Student: The target is a bacterial TfoX N-terminal domain-containing protein: MATTQEFADKVCRRMAPFGNVRRRKMFGEYLVYVNERPVLTLCDNRVFVKKLPQVAVLMADAECGYPYEGAKEAYLLNLGDDARIDALLPMLMEHTPLPKPRKKKSE

The starting nanobody, numbered sequentially along its chain, is: QVQLQESGGGSVQPGGSLTLSCAASGYLSSLFMVGWFRQAPGKENEGVAAIFIKSGRTTYADSVKGRFTISRDNAKDTVYLRMNSLKPEDTAIYYCASASDPDDFFTGFEYWGQGTQVTVSS

A model of the two together, with the target as the first chain:
Amino acid sequence: MATTQEFADKVCRRMAPFGNVRRRKMFGEYLVYVNERPVLTLCDNRVFVKKLPQVAVLMADAECGYPYEGAKEAYLLNLGDDARIDALLPMLMEHTPLPKPRKKKSE
Amino acid sequence: QVQLQESGGGSVQPGGSLTLSCAASGYLSSLFMVGWFRQAPGKENEGVAAIFIKSGRTTYADSVKGRFTISRDNAKDTVYLRMNSLKPEDTAIYYCASASDPDDFFTGFEYWGQGTQVTVSS
């Protein structure tokens, strides 16, 4: 279980046309942000997209999987599918929530 | 209400071993993950190892793979980091931290212990 830096670089380069790209590495996997929205999860050298209702029709025939243990099922995205990527990213940027502020949760 | 307590830090020579402990008394089974992080002077905080509490599956940073082993003992509500073949570059304050929600994998861990110093010096 790990995503190579080379793969993460490739994904981030592919996202550059859509906005300001950054990534966060955690335990060998990556979260990719475009304009501060966490649009892609990279696990095991695969690209995952959250199952947002707004992208369900576009992604209806996509393969699904789990990025890591305990995660919600997500769509797999083929980096070579330029038409799908070009349609998908604007929708993800519009509909993906901004990250929650980091804080201690009171219980 | 989450409380994590590290122990087991100390000084060792290069090539030595230490085992760190992280006590999560009465709470471990409700967590999603526990991870070990380290902070050295002048360097950014680095997540070195984590364990999924339910399955026991583990993951490691490349810098420690093959040398460090994370494990848990559910009966003692404790997570361990066994560190072998220690190098001066491993010198840092080591923290355990916990995540209770799978979505916290990337957003960072919610609770952190106080830290324990590990010093590897020739």

Tutor: All structures and binding effects here come from prediction, not measurement.

Student: The first mutation is E110D. The binder's Glu110, in CDR3, grazes target Lys103. Does the variant bind less well than the start?

Tutor: No, it is predicted to bind about as well. Asp110 forms a salt bridge with target Lys100, but exposed charge pairs often add little because water competes for them. The start remains our working design.

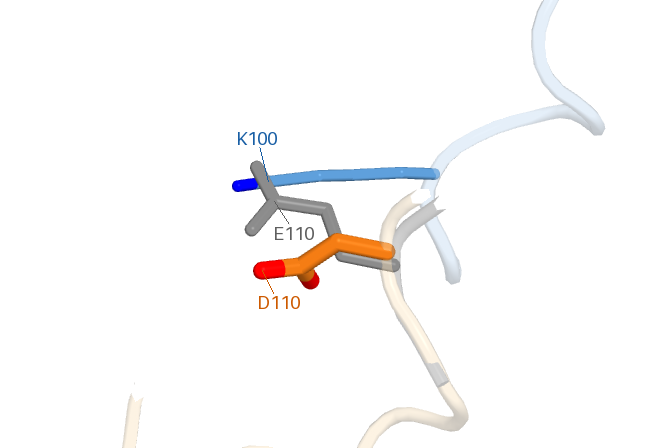
E110D beside target Lys100, with the old side chain gray, the new one orange and target residues blue. Only one of the repeated predictions is pictured each time, with dashes for its possible hydrogen bonds; only those that persist from model to model count as bonds in the text.

Student: Next come F52T and T107Y. Phe52 in CDR2 rests on target Tyr68 and Glu69, while Thr107 in CDR3 has no lasting partner. True or false: this variant would outperform the working design.

Tutor: False, the predictions roughly tie, and neither mutation stays. Thr52 loses touch, while Tyr107 meets target Pro38 and Pro97 and hydrogen-bonds to Lys50. A gain may offset a loss.

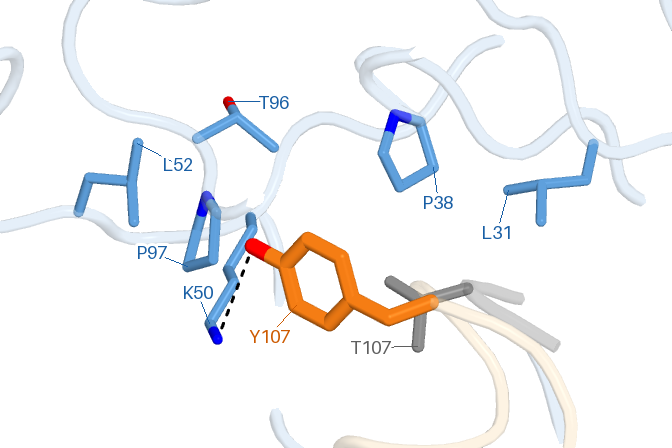
T107Y with target Pro38, Lys50 and Pro97.

Student: Arg57 in CDR2 just brushes target Glu69. Would R57I be a step backward?

Tutor: No, more like standing still in the predictions, so Arg57 stays. Ile57 lies against Glu69, and binder Asp103 gains a backbone hydrogen bond with target Lys50, without evident benefit.

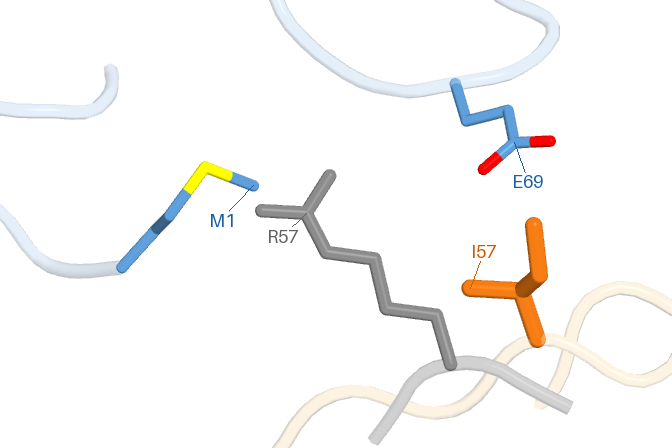
R57I with target Met1 and Glu69.

Student: Gly35 in CDR1 sits at the edge of target Phe27. How does G35F compare with the working design in affinity?

Tutor: It is predicted to fall short and is dropped. No reliable complex emerges. Perhaps a bulky ring crowds the space that Phe27 needs.

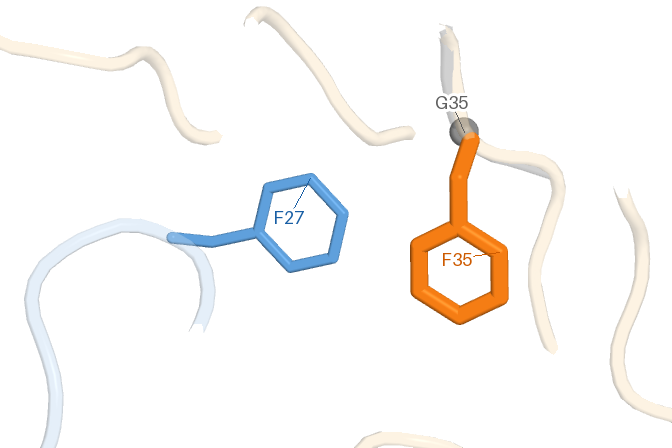
G35F overlaid on the earlier pose beside target Phe27.

Student: Suppose someone swaps in S55E, F106K and Y111S. Ser55 in CDR2 hydrogen-bonds to target Glu69. In CDR3, Phe106 nestles among target Met26, Glu29, Leu31 and Thr41, and Tyr111 makes no regular contact. Is that an upgrade?

Tutor: No, a predicted downgrade, so we leave it. The binding mode becomes uncertain. Lysine could be uncomfortable in a partly greasy site, and Glu55 could repel Glu69, but the effects cannot be separated.

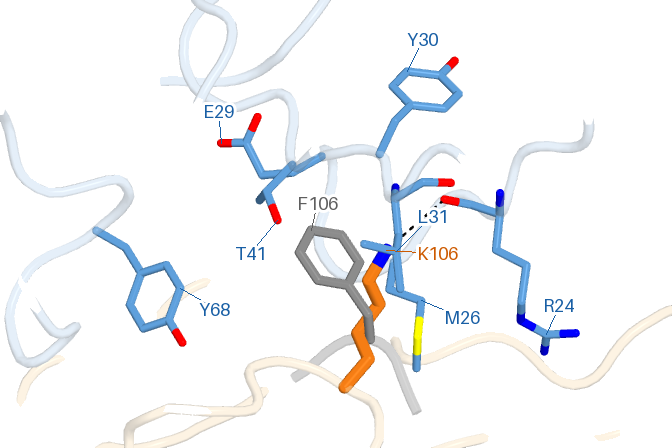
F106K with target Met26, Glu29, Leu31 and Thr41.

Student: Now take T59W with T107D. Thr59 in CDR2 touches target Phe27, and Thr107 is unengaged. How would you characterise the impact on the bound state?

Tutor: The modelled bound state is greatly stabilised, and this becomes the working design. The pose shifts. Trp59 covers target Phe27 and Gly28 and hydrogen-bonds to the Phe27 backbone, as suits a broad ring with an NH donor. Binder Met33 also reaches Phe27, while Phe109 leaves target Met26. Asp107 only skims target Arg24, Lys100 and Lys103, though their positive charge may suit it. Either mutation could contribute.

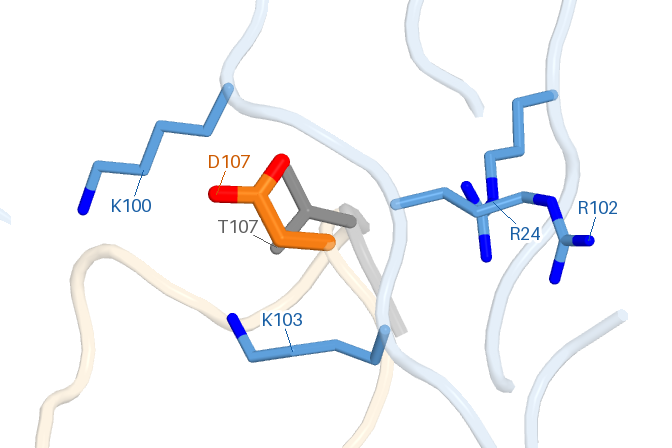
T107D near target Arg24, Lys100, Arg102 and Lys103.

Student: Met33 in CDR1 now leans on target Phe27. Does M33V bind less well than this working design?

Tutor: No, its computed binding is similar, and we keep methionine. The shorter valine hardly reaches Phe27, but binder Phe37 and Phe109 pick up target Met26, possibly compensating.

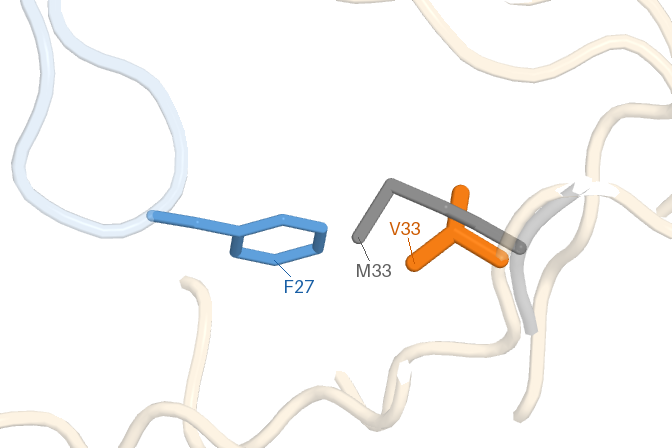
M33V beside target Phe27.

Student: Phe105 in CDR3 contacts target Met26, Phe27, Glu29 and Tyr68. True or false: F105K would outperform the working design.

Tutor: False, it is predicted to underperform badly and is discarded. The variant has no dependable placement. A flexible, charged chain probably cannot replace a flat ring among these largely nonpolar neighbours.

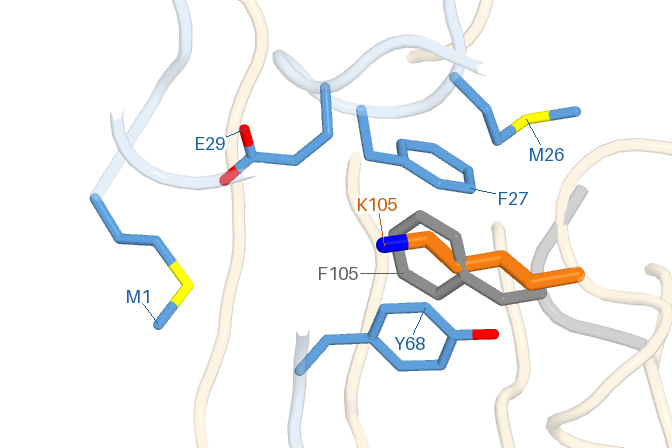
F105K with target Met26, Phe27, Glu29 and Tyr68.

Student: Phe109 in CDR3 also sits against target Phe27. Would F109W be a step backward?

Tutor: No, a predicted step forward, and it joins the working design. Trp109 keeps the same partner, and its larger ring may cover it more fully. Framework Phe37 gains target Met26, while Ser55 loses a backbone hydrogen bond with target Glu69.

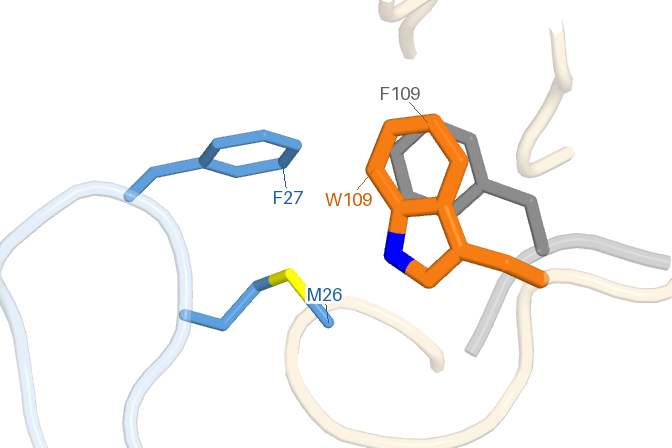
F109W with target Met26 and Phe27.

Student: Next are W59T, W109F and E110A. Both tryptophans touch target Phe27, with Trp59 also bonding to its backbone and reaching Met1. Glu110 grazes target Lys103. How does the affinity compare?

Tutor: It falls far short in the predictions, so nothing carries forward. The pose moves, and although Thr59 and Phe109 still touch Phe27, the hydrogen bond from position 59 is gone. Ala110 remains marginal. Losing the tryptophans seems the likeliest cause.

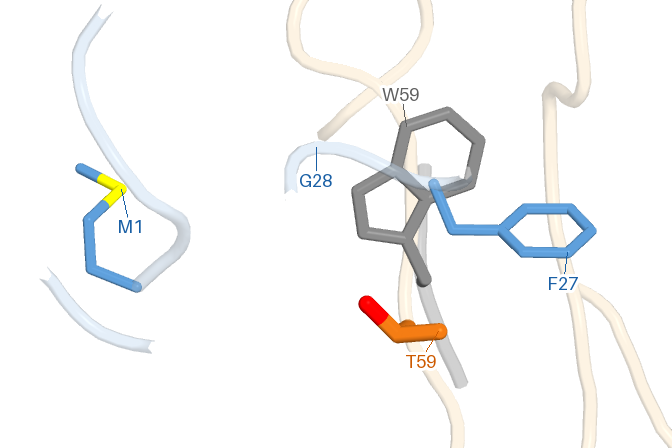
W59T with target Met1, Phe27 and Gly28.

Student: Suppose we make A50G, D103I and F105G. Ala50 in CDR2 touches target Phe27, Asp103 in CDR3 forms a salt bridge with target Lys72, and Phe105 lies against target Met26, Phe27, Glu29 and Tyr68. An upgrade?

Tutor: No, a large predicted downgrade, which we set aside. No trustworthy arrangement appears. The glycines remove packing surface and isoleucine removes a charge, and any of these could matter.

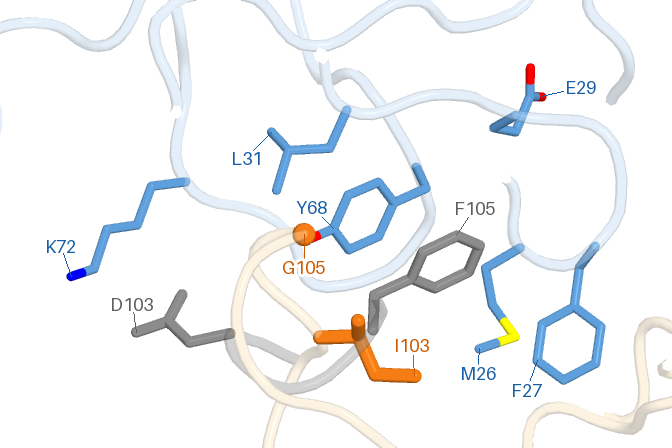
F105G and D103I overlaid on the earlier pose with target Met26, Phe27, Tyr68 and Lys72.

Student: What about L31F with W59T and W109F? Binder Leu31 in CDR1 has no stable contact, and the tryptophans flank target Phe27. What happens to the bound state?

Tutor: It is strongly destabilised in the model, so the working design stands. Phe31 finds no partner. In a shifted pose, binder Gly47 makes backbone hydrogen bonds with target Lys25 and Phe27, but Met33 leaves Phe27 and Pro102 loses its bond to target Tyr68. The smaller residues at 59 and 109 apparently hold Phe27 less well.

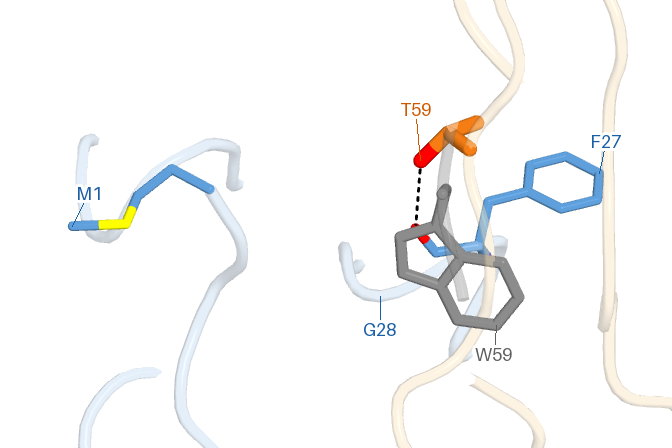
W59T beside target Met1, Phe27 and Gly28.

Student: Now consider F32Y, R57K and F105D. Phe32 in CDR1 touches target Tyr68, Arg57 skims target Met1 and Glu69, and Phe105 spans target Met26, Phe27, Glu29 and Tyr68. Does this variant bind less well?

Tutor: Yes, it is expected to bind far less well and is dropped. The pose changes, with Tyr32 bonding to the target's Gly70 backbone, Lys57 pairing with Glu69, and Asp105 bonding to Tyr68. But position 105 abandons Met26 and Phe27, and Trp59 loses its backbone bond. New polar contacts seemingly cannot repay those losses.

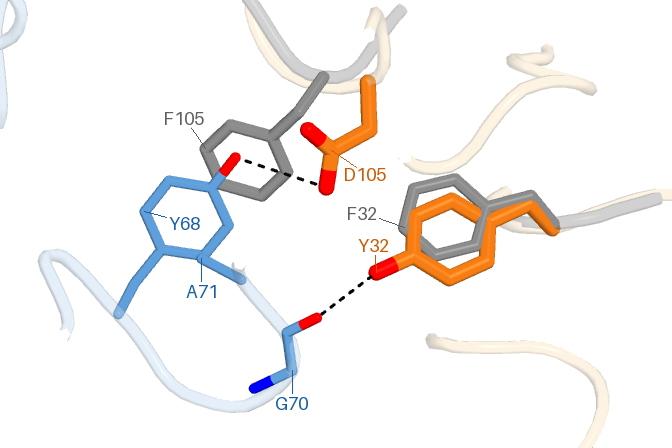
F105D and F32Y with target Tyr68, Gly70 and Ala71.

Student: Then come A50L, D103G and D107E. Ala50 touches target Phe27, Asp103 pairs with target Lys72, and Asp107 lightly contacts target Arg24, Tyr33 and Pro99. True or false: this would outperform the working design.

Tutor: False, it is predicted to underperform by a wide margin and is not kept. Glu107 reaches target Leu31 and hydrogen-bonds to Tyr33, but Gly103 gives up the salt bridge. Leu50 still touches Phe27, while binder Met33 no longer does. Crowding or the lost charge could be responsible.

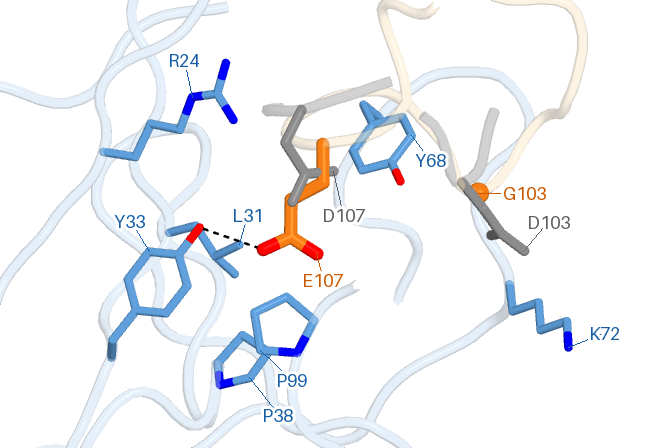
D107E and D103G with target Leu31, Tyr33, Tyr68 and Lys72.

Student: Would R57I with W59T and W109F be a step backward? Arg57 is on the fringe of target Met1 and Glu69, and both tryptophans engage target Phe27.

Tutor: Yes, predicted binding worsens sharply, so we keep the working design. Ile57 meets Glu69, but the pose shifts, Thr59 lacks the bond to Phe27, and Ser55 and Pro102 lose bonds to target Glu69 and Tyr68. R57I alone was neutral earlier, which again points to the tryptophan pair.

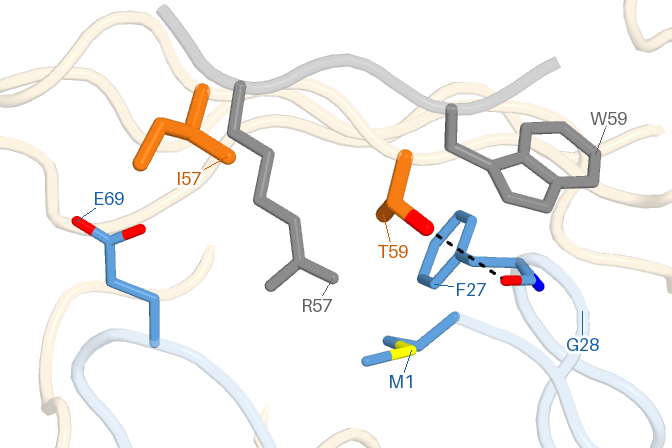
W59T and R57I with target Met1, Phe27, Gly28 and Glu69.

Student: Next are F32Y, A99P and E110A. Phe32 rests on target Tyr68, binder Ala99 in CDR3 has no regular partner, and Glu110 brushes target Lys103. How does the affinity compare?

Tutor: It is predicted to outperform the working design and replaces it. Tyr32 lies against target Glu69 and hydrogen-bonds to its backbone, although Phe105 loses target Glu29. Neither Pro99 nor Ala110 holds a contact. The added hydroxyl may help, or proline may stiffen CDR3, but no mutation is isolated.

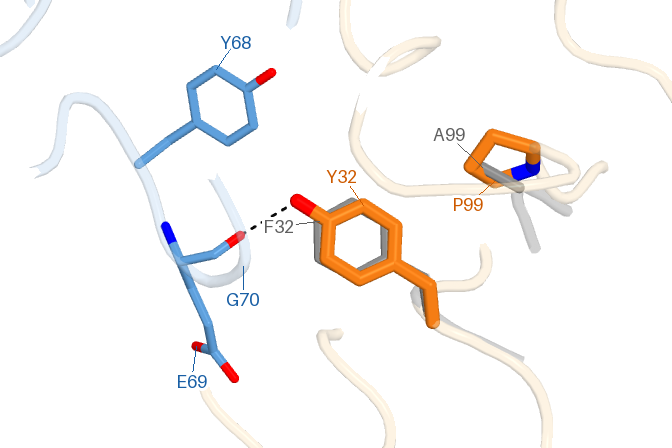
F32Y and A99P with target Tyr68, Glu69 and Gly70.

Student: Suppose someone swaps in R57H, F105I and D107K. Arg57 now forms a salt bridge with target Glu69, Asp107 does so with target Arg24 and Arg102, and Phe105 touches target Met26, Phe27 and Tyr68. An upgrade?

Tutor: No, a steep predicted downgrade, and it is discarded. The pose shifts, His57 scarcely reaches Glu69, Lys107 has no partner, and Ile105 keeps only Tyr68. Charge reversal near the arginines and loss of the ring are both plausible causes.

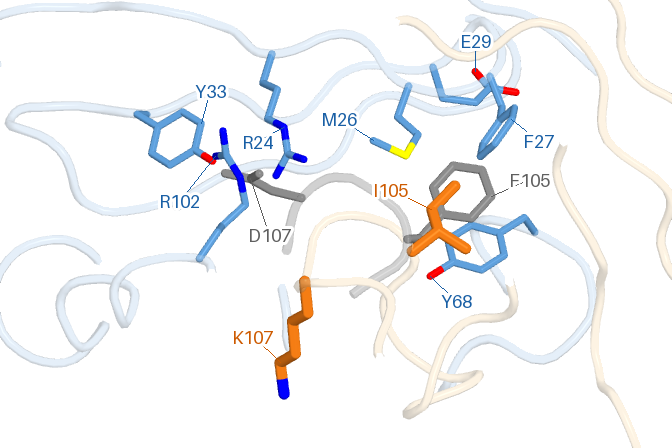
F105I and D107K with target Arg24, Met26, Phe27, Tyr68 and Arg102.

Student: Phe106 makes a backbone hydrogen bond with target Arg24 and sits among Met26, Glu29, Tyr30, Leu31, Thr41 and Tyr68. What does F106H do to the bound state?

Tutor: The computed bound state is greatly destabilised, so Phe106 stays. The variant cannot be placed reliably. Histidine is aromatic, but probably too small and polar for this site.

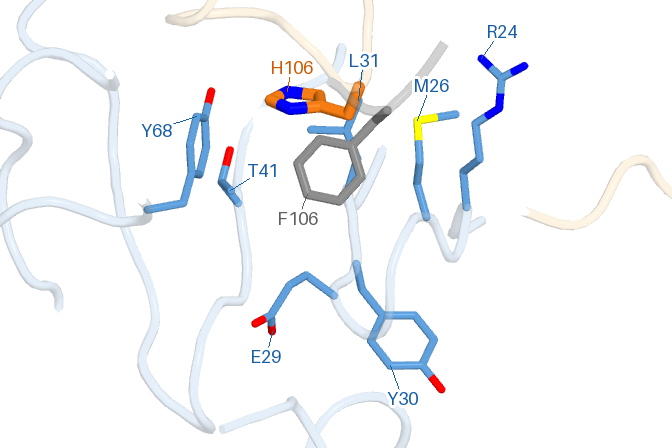
F106H with target Arg24, Met26, Glu29, Leu31, Thr41 and Tyr68.

Student: Which design is best overall?

Tutor: The one carrying F32Y, T59W, A99P, T107D, F109W and E110A. It is predicted to bind far better than the start, with a confidently modelled interface: QVQLQESGGGSVQPGGSLTLSCAASGYLSSLYMVGWFRQAPGKENEGVAAIFIKSGRTWYADSVKGRFTISRDNAKDTVYLRMNSLKPEDTAIYYCASPSDPDDFFDGWAYWGQGTQVTVSS

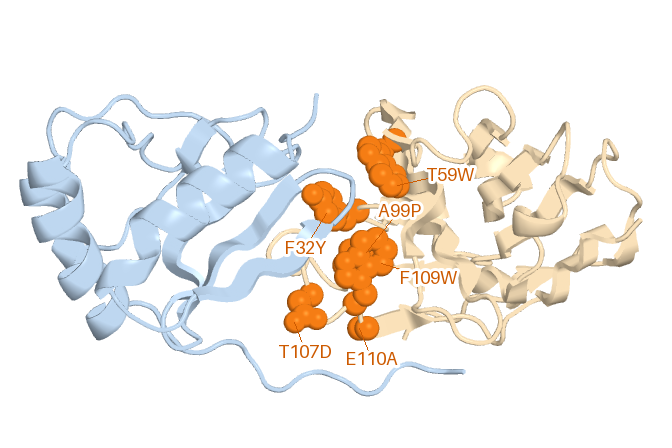
The final complex, with the target pale blue, the binder pale orange and changed side chains as orange spheres.

Student: So what does this target want from a binder?

Tutor: The predictions favor nonpolar, largely aromatic packing around target Met26 and Phe27. That means phenylalanine at binder positions 105 and 106 and tryptophan at 59 and 109, supported by Met33, Phe37 and Ala50.

Around that core, the favored design hydrogen-bonds to target Glu69 through Tyr32 and Ser55, and to Tyr68 through Pro102's backbone. It pairs Arg57 with target Glu69, Asp103 with Lys72, and Asp107 with Arg24 and Arg102, though the value of each is less certain.

The predictions argue against bulk at 35, polar or charged replacements at 105 and 106, and giving up both tryptophans, even when new contacts appear elsewhere.